A minibinder against a bacterial RidA family protein

A phenylalanine on a short helix was the only aromatic residue the starting binder leaned on in its target, a bacterial RidA family protein. Nearby lay a loop of mostly small and polar residues, and another bearing alanine, valine and proline. Every structure and binding verdict here came from computation rather than experiment.

Target sequence: MSRDIILPDSSRGAYDAFHFAPGVRVGDLVVLSGQIGTTASGQIPKDAAEEFRNAWNAVGAVLNAAGLNFDAIVEYTTFHVGLREHLATFMKVRDEFIQEPWPAWTAIGVSELAVPGARVEIRVMAKRGASLRGDT

Starting binder: SEELFDEGYEEFQELLGEVENLPPDEAKAKIKEFFKNFMKEVVKDSGETEMTPAMQKAYDTVNKVIDSAFEAKDYGGFPYIILYLRAMLN

Co-folded model of the target and the binder:
Amino acid sequence: MSRDIILPDSSRGAYDAFHFAPGVRVGDLVVLSGQIGTTASGQIPKDAAEEFRNAWNAVGAVLNAAGLNFDAIVEYTTFHVGLREHLATFMKVRDEFIQEPWPAWTAIGVSELAVPGARVEIRVMAKRGASLRGDT
Amino acid sequence: SEELFDEGYEEFQELLGEVENLPPDEAKAKIKEFFKNFMKEVVKDSGETEMTPAMQKAYDTVNKVIDSAFEAKDYGGFPYIILYLRAMLN
Repeated sequence: MSRDIILPDSSRGAYDAFHFAPGVRVGDLVVLSGQIGTTASGQIPKDAAEEFRNAWNAVGAVLNAAGLNFDAIVEYTTFHVGLREHLATFMKVRDEFIQEPWPAWTAIGVSELAVPGARVEIRVMAKRGASLRGDT
Repeated sequence: SEELFDEGYEEFQELLGEVENLPPDEAKAKIKEFFKNFMKEVVKDSGETEMTPAMQKAYDTVNKVIDSAFEAKDYGGFPYIILYLRAMLN
């Protein structure tokens, strides 16, 4: 089974230097690396809602590079610094992107993320044709 | 030391805010100068008198990341640069 790297042109530098793909396609399955919510300049915003929205937009960019959108998500896991403080804001922002039928979700509080100051990292598993059986 | 990389990360984040609205060539030059100076601090912190081969390799990689980011107009890798240097050199 061959693997296809989902690599937007904009991610080439990080891929080459840091040795992780934004996404990997294996058959119908697309697995994304965790996405964080940096600004266009690479900073973590001070505002949590802005960060969370940026993280979902980053997820969307990788999905779009795979020819998918948010309705292809079957499962996502979110890693949070300050989970209980930020969960309500995260869910409000998440609902701007995720619609019924709701994908599987796990939310985990962690002591830190690799990027200092990051409050969320979103890991997504998507599937081409997730609605093939006429469910949508 | 851990403090060197923690302080470097914070300083780099501040620099990214400062250069955000500069012309790309000027922003790139300031970022490259920042890491040139940061590597001098890494050498000093390590007790060496000049860059080791490992330091030079890591520095070359950082310059490639910076070049690629400005070519693609995508800076999403920048928060990882200091983390990379910490992992390779600390």

The phenylalanine was the target's F18, and its loops spanned I36 to I44 and A114 to P116. The binder met them mainly with helices 1, 3 and 4. Each step made replacements in the parent, the best design up to then.

1. D74N altered a binder loop residue beside the target's S10, and Y80S removed a helix 4 ring lying against the target's F18, I36 and V115. At first pass, the pair seemed to hurt predicted binding, and the parent stayed. No reliable bound arrangement emerged. Serine probably left a hydrophobic patch uncovered, though D74N may have contributed.

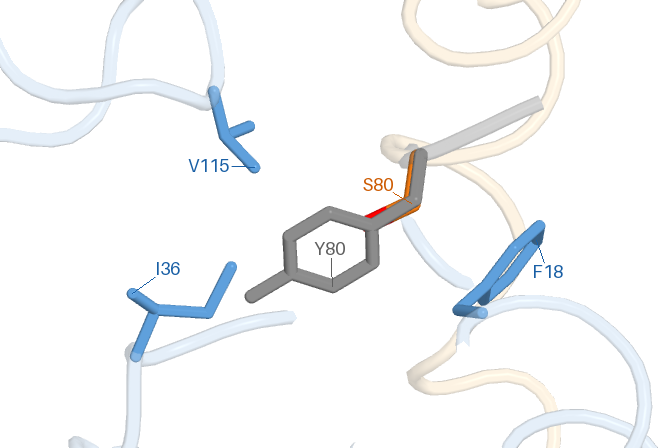
Y80S beside target F18, I36 and V115, with the old side chain gray, the new one orange and target residues blue. Dashes in these pictures mark polar contacts in a single prediction; the text counts only contacts that most of the models share.

2. Y9F changed a helix 1 tyrosine that touched the target's P116 and hydrogen-bonded to its backbone; L83M changed a helix 4 leucine resting on target A114, V115 and P116. Computationally, the variant bound comparably to the parent and was not kept. F9 traded the bond for contact with V115, while M83 only grazed A114. Gains and losses may have cancelled.

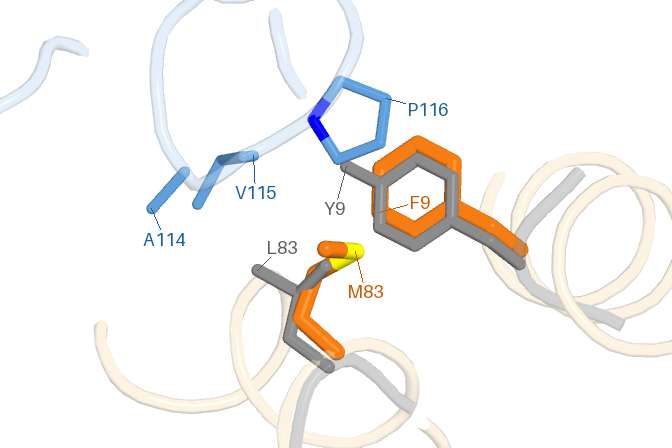
Y9F and L83M with target A114, V115 and P116.

3. V65M lengthened a helix 3 side chain that touched the target's F18. Variant and parent were predicted to bind about equally, so valine remained. Methionine met target G13 instead of F18, and the binder's Y84 gained target A17. The flexible chain apparently shifted contact without improving it.

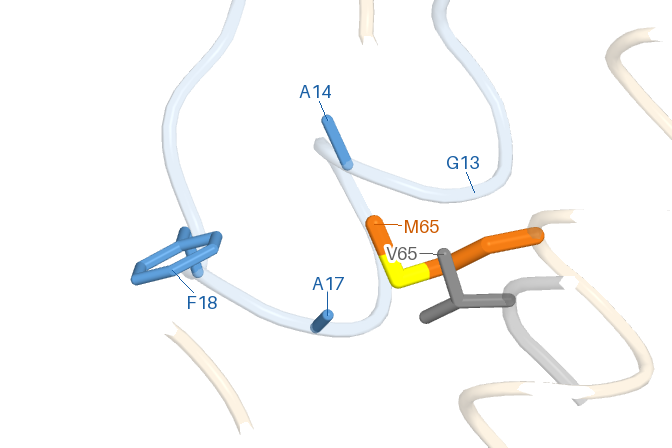
V65M with target G13, A14, A17 and F18.

4. F78T and P79S changed neighbors in helix 4: F78 had just brushed the target's S41, and P79 had rested on target G42 and V115. The pair appeared to hurt predicted binding and was dropped. The complex could not be modelled with confidence. Two polar residues may have weakened the helix's support or its nonpolar contact with the target.

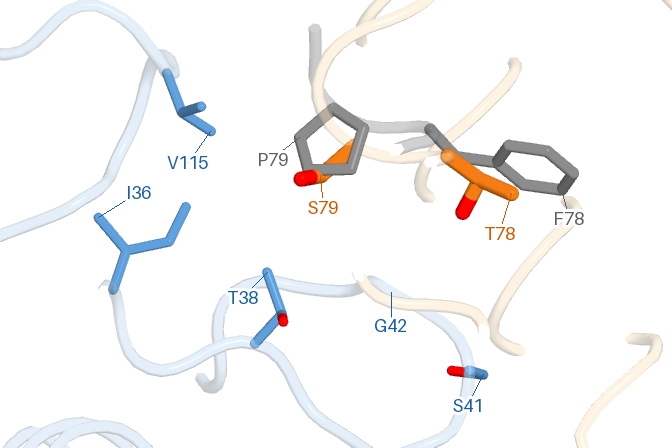
F78T and P79S with target I36, T38, S41, G42 and V115.

5. L16F enlarged a helix 1 residue lying on the target's Q43, and L83P replaced the leucine against target A114 to P116. In the calculation, this binder compared unfavorably with the parent, which was retained. No dependable placement was found. A bulky ring or a proline within a helix could each disturb the fit, and this step could not separate them.

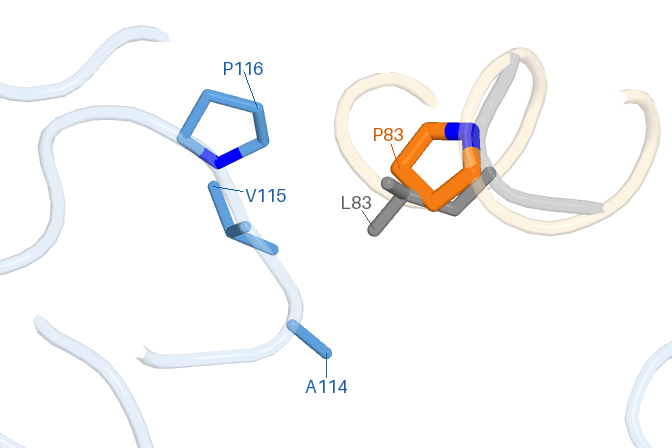
L83P with target A114, V115 and P116.

6. V65F put a ring in place of the valine touching the target's F18. Set against the parent, the variant was predicted to bind tighter, and it became the new parent. F65 covered target G13, A14, A17 and F18, and the binder's Y75 gained target A40. Glycine and alanines leave a helix face open, and a flat ring probably covered it better than valine or methionine had.

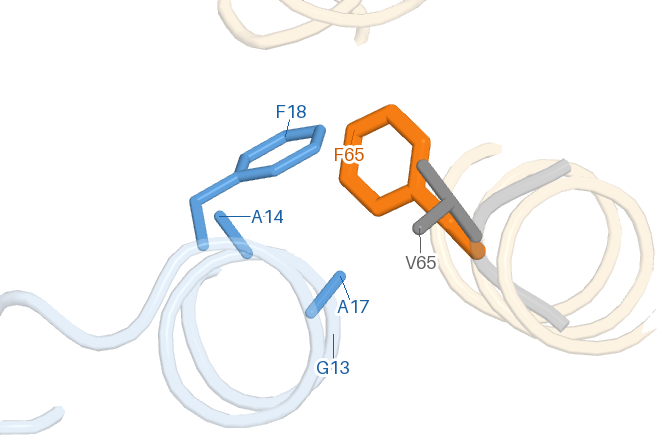
V65F with target G13, A14, A17 and F18.

7. Y9D and Q13E placed acids in helix 1, where Y9 had bonded to the backbone of target P116 and Q13 had touched target Q43 and formed a backbone hydrogen bond with it. The change seemed to hurt modelled binding and was discarded. Both bonds vanished: D9 still met P116, but E13 scarcely reached Q43 and I44. The binder's L16 also lost target G42. Carboxylates were probably costly on a surface offering no countercharge.

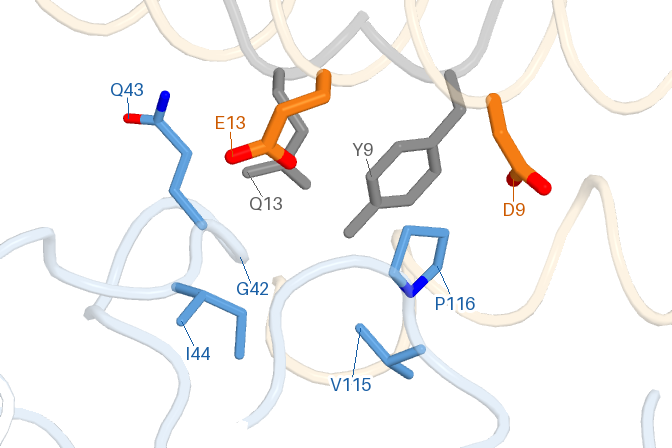
Y9D and Q13E with target G42, Q43, I44, V115 and P116.

8. Y9L and Y80I exchanged two rings for branched aliphatic chains, the first at the target's P116 and the second at its F18, I36 and V115. Computed binding was less favorable than the parent's, and neither replacement was kept. The model gave no trustworthy complex. Hydrophobicity alone apparently did not supply the reach or flat shape of one or both rings.

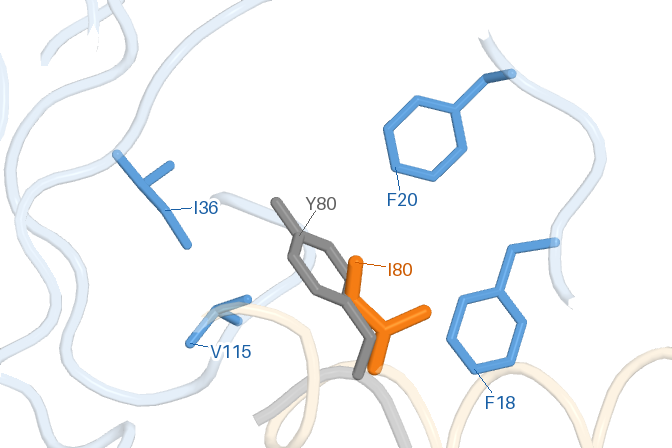
Y80I with target F18, F20, I36 and V115.

9. A72S added a hydroxyl in helix 3 beside the target's S10, and Y84F removed one from a helix 4 ring on target F18. Variant and parent were expected to bind much the same, so the parent stood. Both residues kept their partners, suggesting that neither hydroxyl mattered much.

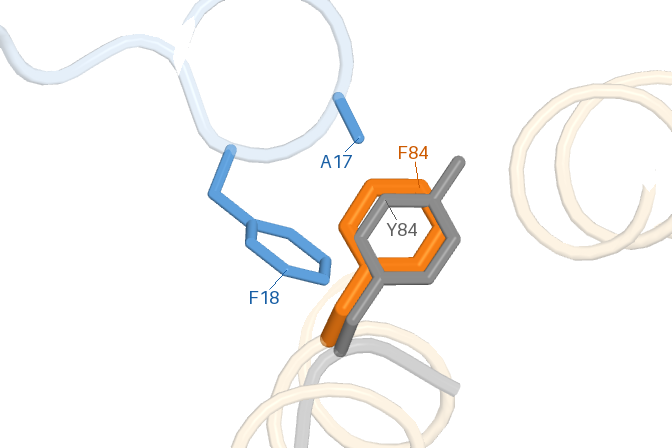
Y84F with target A17 and F18.

10. L16F was paired with D74H. L16 had lain on the target's G42 and Q43, and D74 had been hydrogen-bonded to target S10. The pair seemed to impair predicted binding and was set aside. F16 moved to target S41, and H74 touched S10 without bonding. The binder's E20 gained a hydrogen bond to S41, but Y9 lost its bond and P79 lost target T38. The larger side chains may have nudged the binder out of position.

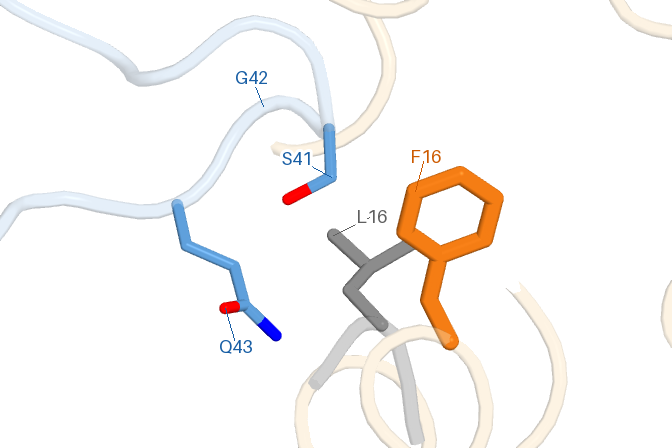
L16F with target S41, G42 and Q43.

11. G76R and L83P changed helix 4, where G76 had barely reached the target's T38 and L83 now rested only on target A114. Computationally, this binder bound far more favorably than the parent, and both replacements were carried forward. R76 formed a backbone hydrogen bond with T38, while P83 lightly touched A114 and P116. These modest contacts did not explain so large a gain, and neither replacement could be credited alone.

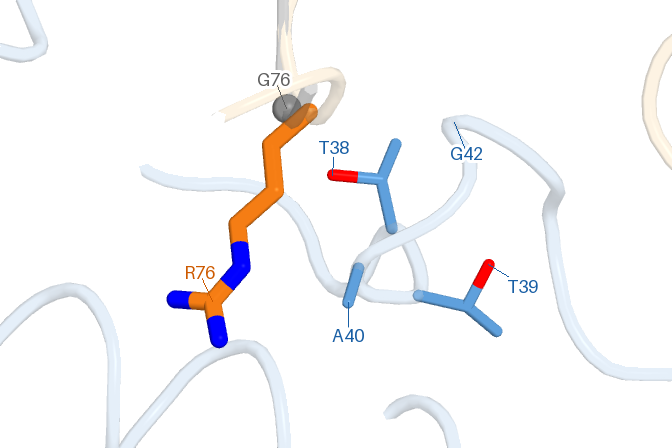
G76R with target T38, T39, A40 and G42.

12. Q13S shortened a glutamine with hydrogen bonds involving the backbone at target G42 and Q43, and P83L restored leucine where proline had skimmed target A114 and P116. Against the parent, predicted binding was far weaker, and the variant was dropped. S13 hardly touched Q43, and the binder's Y9 lost its bond, although L83 regained A114, V115 and P116. Serine was probably too short to engage the loop; leucine may also have undone a useful helix shape.

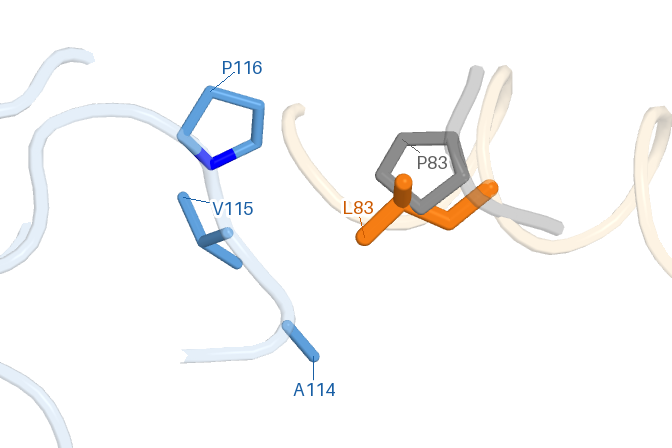
P83L with target A114, V115 and P116.

13. L16V trimmed the leucine on the target's G42 and Q43. It seemed neutral for predicted binding, and leucine stayed. V16 kept only Q43, while target A40 gained a backbone-to-backbone hydrogen bond with the binder's Y75 and contact with R76. A small adjustment apparently offset the loss.

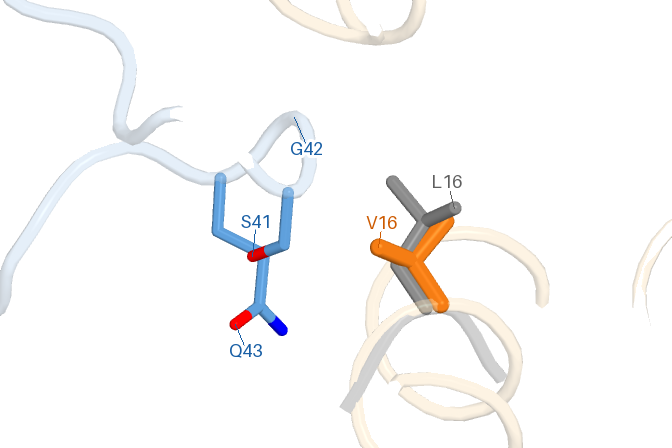
L16V with target S41, G42 and Q43.

14. Y9F again removed the hydroxyl beside the target's P116, this time with P79A, replacing a proline on target T38, G42 and V115. The modelled binder bound more favorably than the parent and succeeded it. F9 lay on V115 and P116, and A79 on V115 alone. The binder's Q13 gained a hydrogen bond to the backbone of target I44 and P83 settled on target A114, while R76 lost its bond to T38. Alanine may have let the helices seat better, but it was never tested alone.

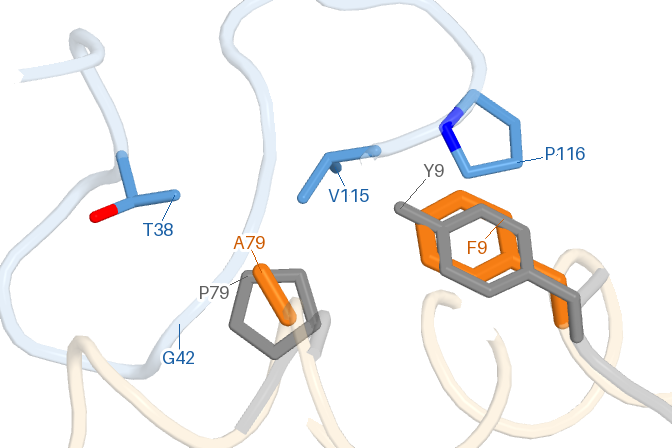
Y9F and P79A with target T38, G42, V115 and P116.

15. A72I enlarged the residue beside the target's S10, and Y80W enlarged the ring on target F18, I36 and V115. The variant was predicted to bind more weakly than the parent and was not adopted. W80 exchanged I36 for target A114, and the binder's P83 gained V115. I72 still touched S10, but the binder's D74 lost its bond there. Extra bulk at either position may have spoiled the fit.

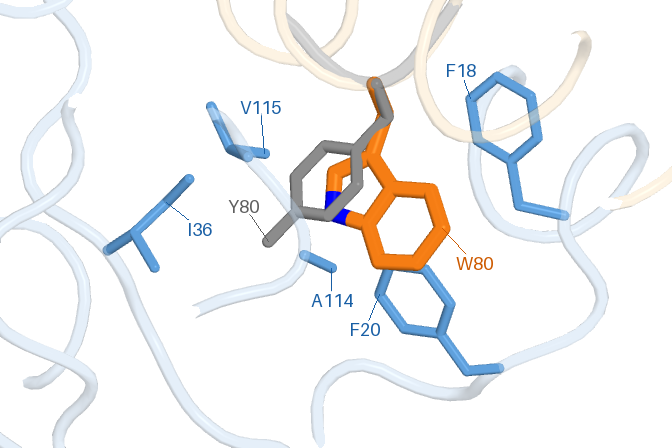
Y80W with target F18, F20, I36, A114 and V115.

16. A72R and D74G replaced two residues touching the target's S10, the aspartate also hydrogen-bonded to it. The pair seemed neutral for computed binding, leaving the parent in place. R72 formed a salt bridge with target D9 and touched target R12, while G74 barely met S10. The binder's S68 bonded to the backbone of target G13, Y80 reached target F20, and P83 reached target V115. These gains perhaps only repaid the lost aspartate bond.

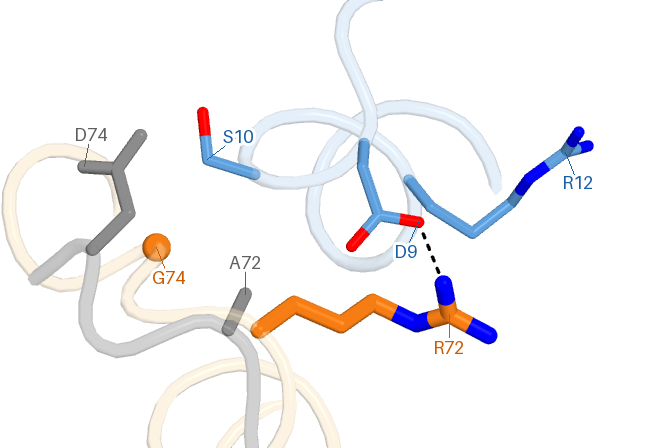
A72R and D74G with target D9, S10 and R12.

The best design overall came from step 14 and carried Y9F, V65F, G76R, P79A and L83P. Its interface was modelled with confidence, and it was predicted to bind far better than the starting binder.

Final binder: SEELFDEGFEEFQELLGEVENLPPDEAKAKIKEFFKNFMKEVVKDSGETEMTPAMQKAYDTVNKFIDSAFEAKDYRGFAYIIPYLRAMLN

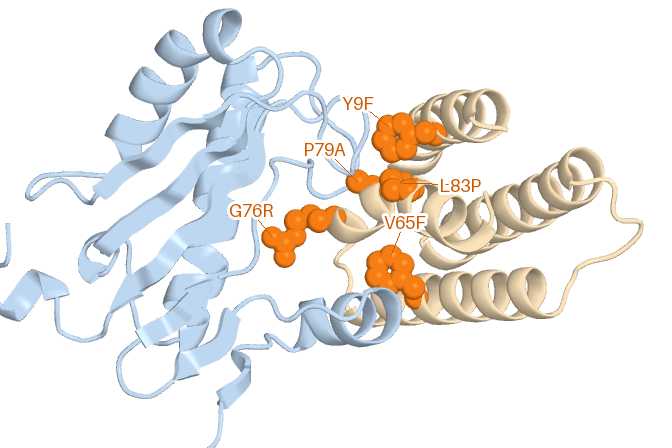
The final complex, with the target pale blue, the binder pale orange and side chains differing from the start as orange spheres.

The predictions favored aromatic rings around the target's F18. Phenylalanine at binder position 65, the only gain traced to a single replacement, covered the open helix face. Tyrosine at 80 spanned target F18, I36 and V115, while either tyrosine or phenylalanine served at 84, and at 9 against target P116.

Along the target's G42 to I44, the models favored glutamine at binder position 13, long enough to bond to the loop backbone, and leucine or valine at 16. Arginine at 76 with proline at 83, and alanine at 79 with phenylalanine at 9, were favored as pairs. Aspartate at 74 bonded to target S10, though it was dispensable when glycine there accompanied arginine at 72.

Predicted binding fell in variants with acids at binder positions 9 and 13, serine at 13, phenylalanine at 16, polar residues at 78 and 79, or any tested substitute for Y80. Each came with a second replacement, so these were combinations to avoid rather than firm rules for single positions.